# Shaping a minibinder against a single-stranded DNA-binding protein

The target, single-stranded DNA-binding protein from Streptomyces zhihengii: MNDTLVTVVGNVATNVEYRDTAAGGMARFRFAVQSRRWDRTSGNWTDGPTSFYTVFAWRSLAANLAASVSVGEPLVVHGRLKVREEDGDGRRRTYVDIDALAAGHDLTRGTAAFRRAPRPEAQVSARQESADGAEQGDPGVGASSPQPRCNAKS

The starting design, a 90-residue minibinder: SYAFRQFRRLLRDIQQNIERQGMDIDELARLYASMKVHQYLDEVTEAEEQAFAAALRQALENPDGFTEESFERLPPEALRVIERVFRRMQ

The site consists mostly of target strands. Binder helix 1 runs past target T46, P49 and T50, and its end reaches target T94. After a short loop, helix 2 covers target F52, R30, A13 and A32, extending to D47 and V71.

Every structure and outcome here reflects how a predictive model sees the interface, and none comes from an experiment. Each variant is made from the best design so far, called the reference, and compared with it. Edits always name binder residues.

## The turn between helices 1 and 2

Binder M23 sits in the loop, resting against target F52. What happens when M23R puts a charge there?

Result: Predicted binding is weaker, and M23 stays. The arginine lies close to target R30, and neither it nor binder L28 packs against target F52. Trading nonpolar contact for repulsion between positive charges is the likely cost.

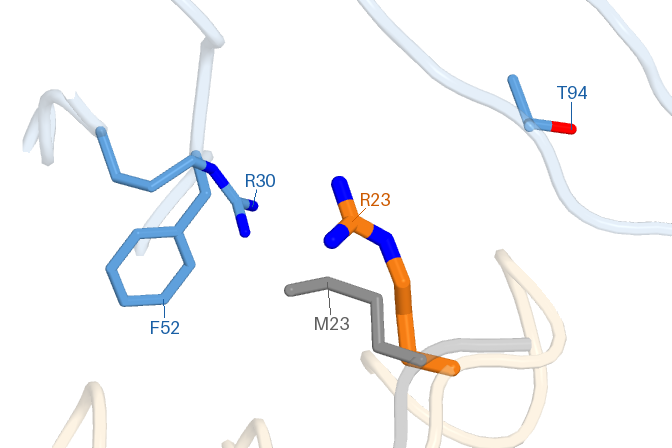
M23R beside target R30, F52 and T94, with the old side chain gray, the new one orange and target residues blue. Throughout, dashed lines are the polar contacts of just the one model drawn; a bond that most other predictions lack is treated as absent in the text.

At the end of helix 1, binder Q21 leans on target T94, and their backbones share a hydrogen bond. How does the shorter, acidic side chain of Q21D fare?

Result: The calculation sees little difference, so the reference stands. The backbone bond survives, the packing on target T94 goes, and binder E27 gains a salt bridge to target R93. This position may work mainly through its backbone.

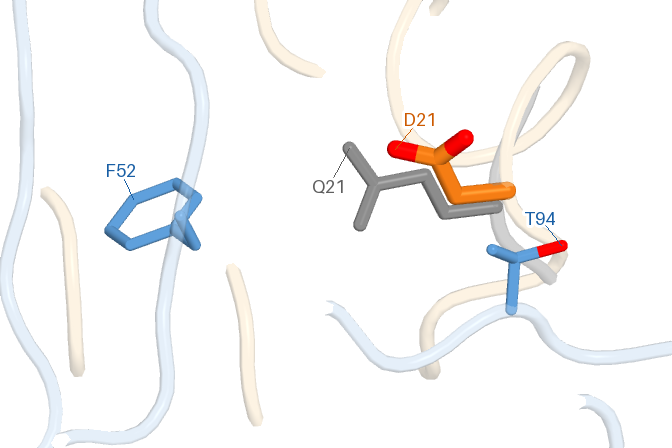
Q21D with target F52 and T94.

A turn earlier in helix 1, binder N17 hydrogen-bonds to the backbone of target T50. What follows from N17S, which is still polar but smaller?

Result: The calculation disfavors it, and N17 is retained. Serine finds no lasting partner, and binder D13 also loses its bond to the target T50 backbone, although binder M23 gains contact with target R30. Serine is probably too short to bridge the gap.

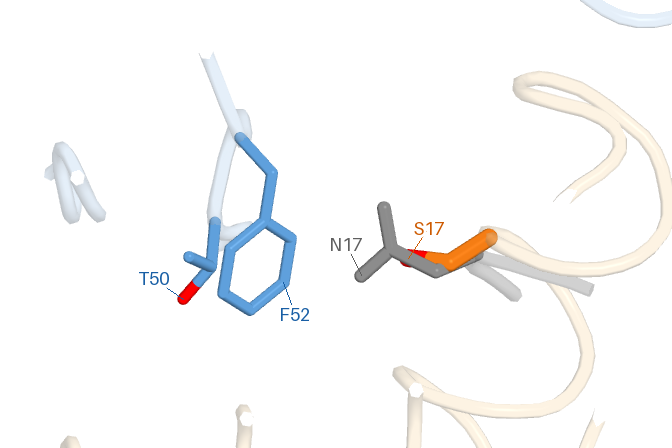
N17S with target T50 and F52.

## Along the two helices

In helix 2, binder K36 makes a hydrogen bond to target Q34 and a salt bridge to target D47. What does K36S do?

Result: Predicted binding weakens, so the lysine remains. Serine holds neither partner, and the bond from binder D13 to the target T50 backbone disappears. Lysine's reach and positive charge appear to suit this polar patch.

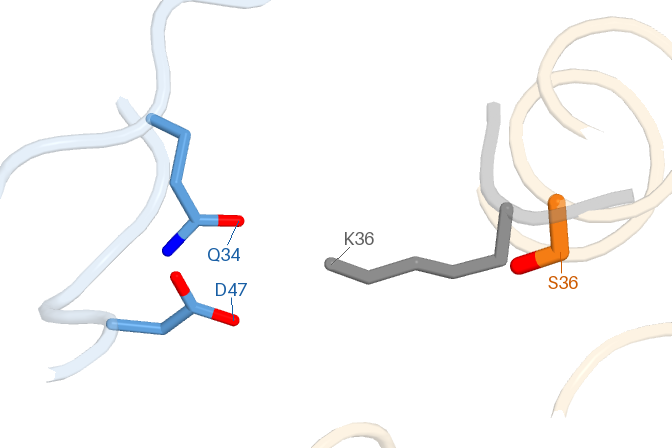
K36S with target Q34 and D47.

Binder I18, in helix 1, has no persistent contact with the target. Does moving its side-chain branch with I18L matter?

Result: Predicted binding is about level, and the edit is not adopted. Leucine does not engage the target either. Nearby, binder Q21 swaps its backbone bond with target T94 for a hydrogen bond to target R30, while binder E27 loses its salt bridge to that arginine.

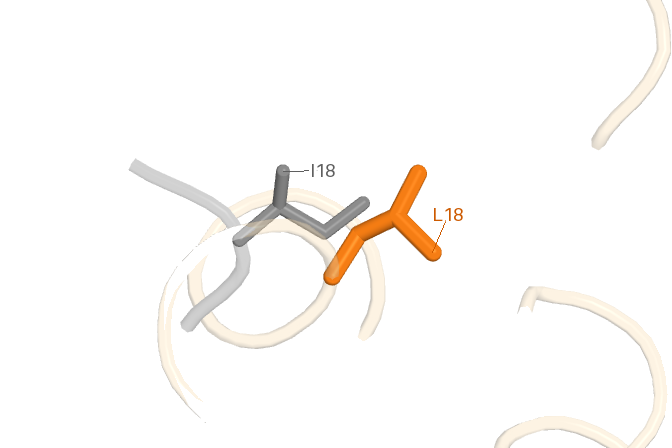
I18L, with no target residue near enough to draw.

Also in helix 1, binder Q16 only grazes target P49. How does the calculation respond to Q16R?

Result: It favors the variant, which becomes the reference. R16 now packs against target P49. Arginine has a long hydrocarbon stem beneath its charge, and laying that against the proline ring may explain the gain.

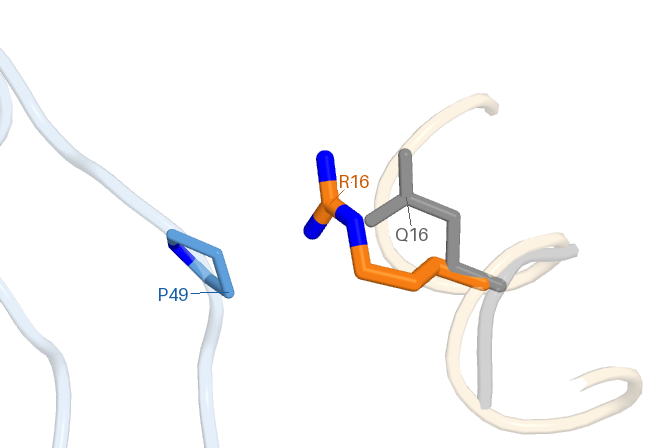
Q16R with target P49.

Binder D13, in helix 1, nestles against target P49 and T50, hydrogen-bonding to both the backbone and the side chain of the threonine. What comes of introducing a ring with D13H?

Result: Predicted binding is far weaker, and D13 stays. The model cannot place this variant on the target reliably, so there are no new contacts to interpret. Plausibly, histidine cannot reproduce the fit of a compact carboxylate accepting hydrogen bonds.

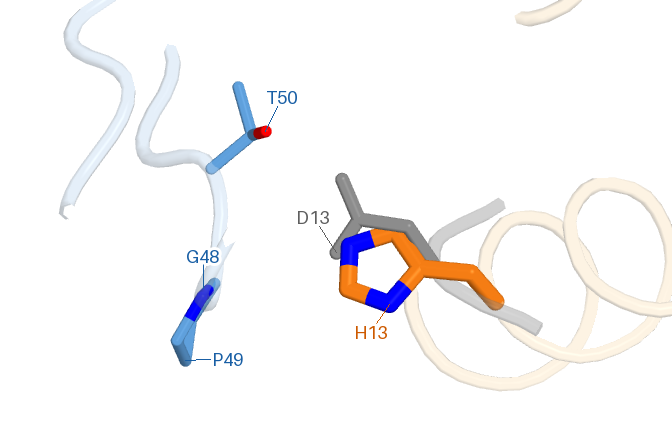
D13H with target G48, P49 and T50.

## Helix 2 near target A32 and V71

Binder H38, in helix 2, lies against target V71. What is the effect of the longer, charged side chain in H38R?

Result: The edit is disfavored by the calculation and dropped. Arginine still meets target V71, and binder L31 gains contact with target T14. However, binder Q21 loses its backbone bond to target T94, and binder M23 leaves target F52. These distant losses suggest a shift in how the binder sits.

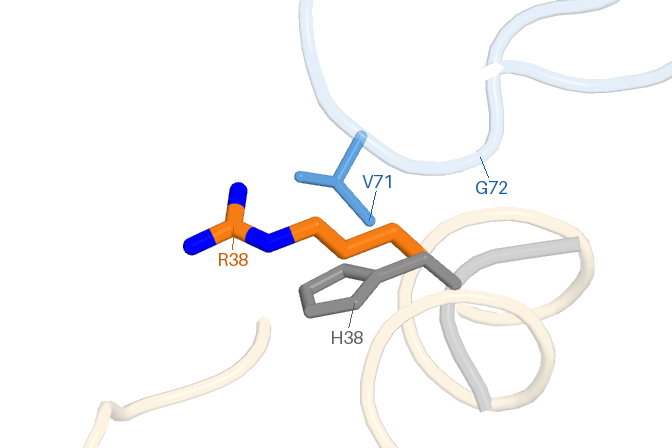
H38R with target V71 and G72.

A turn back along helix 2, binder M35 packs against target A32. How does M35L, exchanging one nonpolar side chain for another, compare?

Result: Predicted binding is stronger, and L35 joins R16 in the reference. Leucine keeps the contact with target A32 and adds target N11. Its branched, less flexible shape may fit this surface more closely.

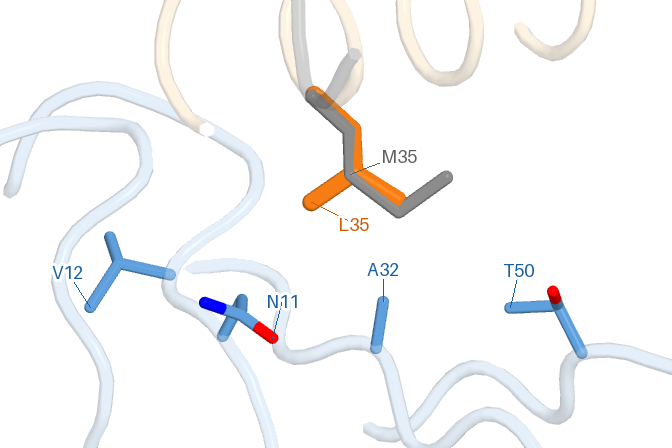
M35L with target N11, V12, A32 and T50.

In this reference, binder H38 still touches target V71. What about the larger ring of H38Y?

Result: The calculation has no clear preference, so histidine stays. Tyrosine keeps the valine contact. Elsewhere, binder R9 approaches the like charge of target R37, and binder D13 loses its bond to the target T50 side chain. Taken with H38R, this suggests that a ring is better tolerated here than a long, positive chain.

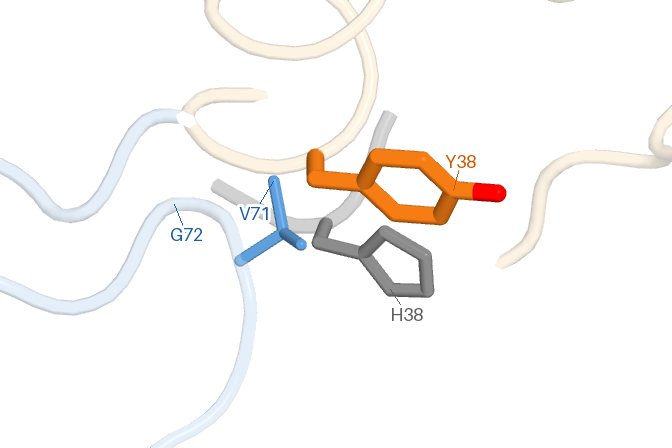
H38Y with target V71 and G72.

## Helix 1 near target G48 and P49

Binder R9, in helix 1, forms a salt bridge with target D39 in the current reference. What happens when R9F replaces its charge with an aromatic ring?

Result: The calculation favors this variant, and it becomes the reference. F9 packs against target R37, G48 and P49. Binder R5 takes over the salt bridge to target D39, while binder Y2 gains packing on target S42 and a hydrogen bond to target T46. In exchange, binder D13 loses its bond to the target T50 side chain, and binder R16 eases away from target P49.

The ring probably suits the flat surfaces of glycine, proline and arginine, and it avoids placing a positive charge near target R37.

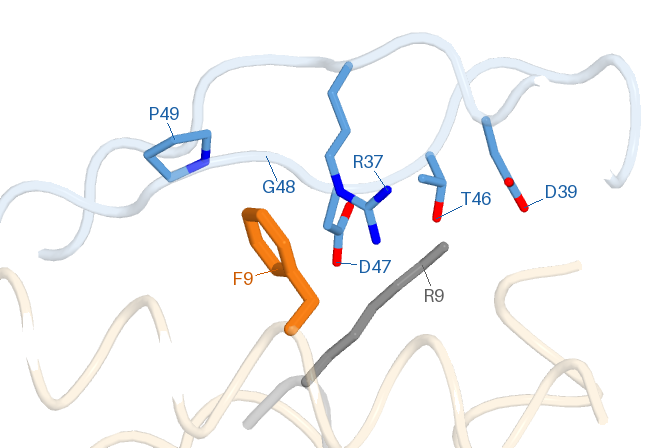
R9F with target R37, D39, T46, D47, G48 and P49.

One turn along, binder D13 still touches target P49 and bonds to the target T50 backbone. How does the nonpolar edit D13L fare beside the new phenylalanine?

Result: It is strongly disfavored by the calculation, and aspartate is kept. Leucine merely brushes target G48. Binder Y2 loses its contacts with target S42 and T46, and binder R5 loses its salt bridge. Leucine's side chain cannot accept a hydrogen bond, so both edits at this position point to aspartate as a likely anchor for helix 1.

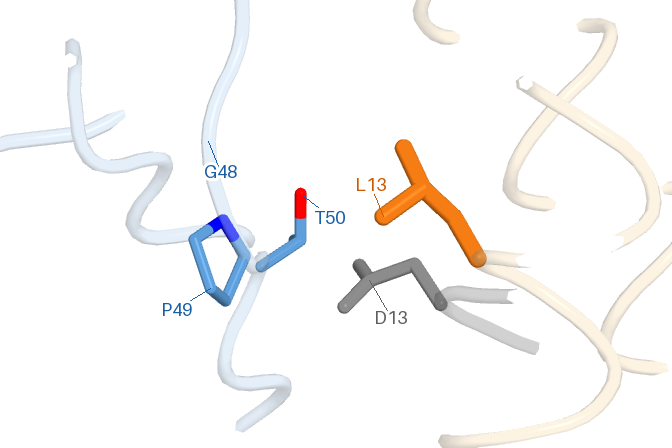
D13L with target G48, P49 and T50.

## The target strand from D47 to F52

Binder Y40, in helix 2, hydrogen-bonds to target D47. What does Y40E change?

Result: Predicted binding becomes weaker, and tyrosine remains. Glutamate puts a negative charge beside target D47, probably turning attraction into repulsion. Binder M89, in helix 5, also loses contact with that aspartate, and binder Q6 switches its hydrogen bond from target R37 to T46.

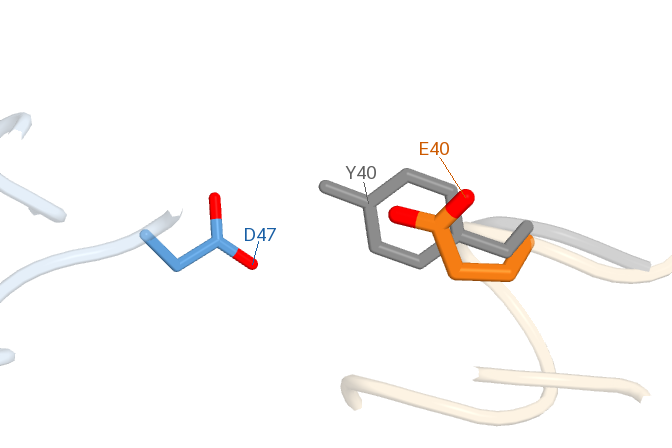
Y40E with target D47.

Earlier in helix 2, binder L28 rests on target F52. What follows when L28S makes it small and polar?

Result: Predicted binding is essentially unchanged, and the reference keeps leucine. Serine makes no sustained target contact, while the backbone of binder G22 gains a hydrogen bond to target R91. That bond may compensate, or binder M23, L31 and Y32 may cover the phenylalanine well enough.

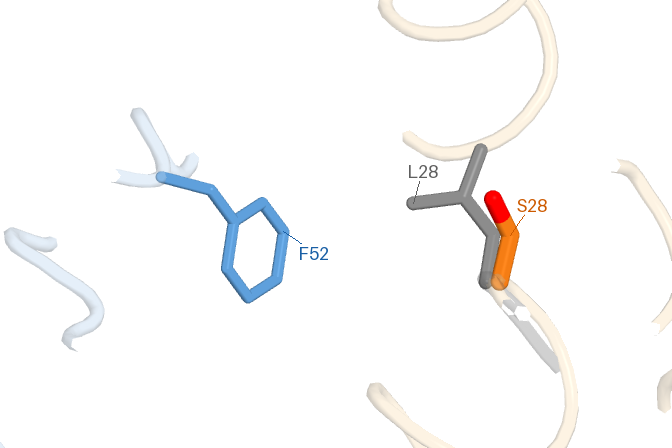
L28S with target F52.

Binder R16, in helix 1, now only skims target P49 and T50. What happens when R16Q restores the starting residue?

Result: The calculation rates the two about equally, so R16 stays. Glutamine has no steady hold on the target. Arginine's earlier advantage may have depended on its packing against target P49, which faded with R9F. An edit's value can change as its surroundings do.

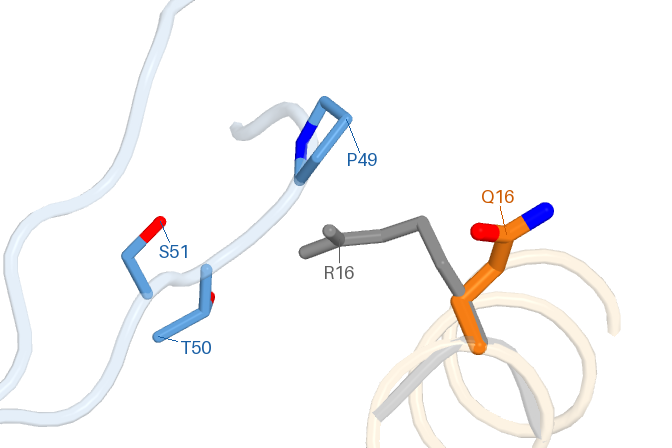
R16Q with target P49, T50 and S51.

## The whole interface

The best design carries R9F/Q16R/M35L. Its predicted binding is far stronger than that of the start, and its interface is modelled with confidence.

Its sequence: SYAFRQFRFLLRDIQRNIERQGMDIDELARLYASLKVHQYLDEVTEAEEQAFAAALRQALENPDGFTEESFERLPPEALRVIERVFRRMQ

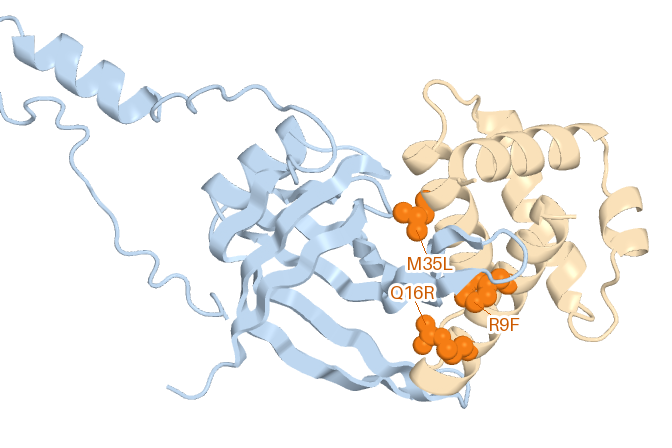
The final complex, with the target pale blue, the binder pale orange and the side chains changed by R9F/Q16R/M35L as orange spheres.

What, then, does this target want from a binder? On helix 1, the predictions favor polar side chains that reach the target T50 backbone: aspartate at binder position 13 above all, and asparagine at 17. They also favor phenylalanine at 9, against target R37, G48 and P49.

In the loop and helix 2, they favor nonpolar packing, with methionine at 23 on target F52 and leucine at 35 on target N11 and A32. Target D47 is best met by hydrogen-bond donors, lysine at 36 and tyrosine at 40, while histidine or tyrosine at 38 serves against target V71. Binder positions 18, 21 and 28 tolerate the edits tried, as does 16 once F9 and L35 are present.

The predictions disfavor a positive charge at binder position 23 beside target R30, a negative one at 40 beside target D47, arginine at 38, and shortening 17 or 36 to serine. The largest predicted losses come from replacing binder D13 with the bulkier histidine or leucine.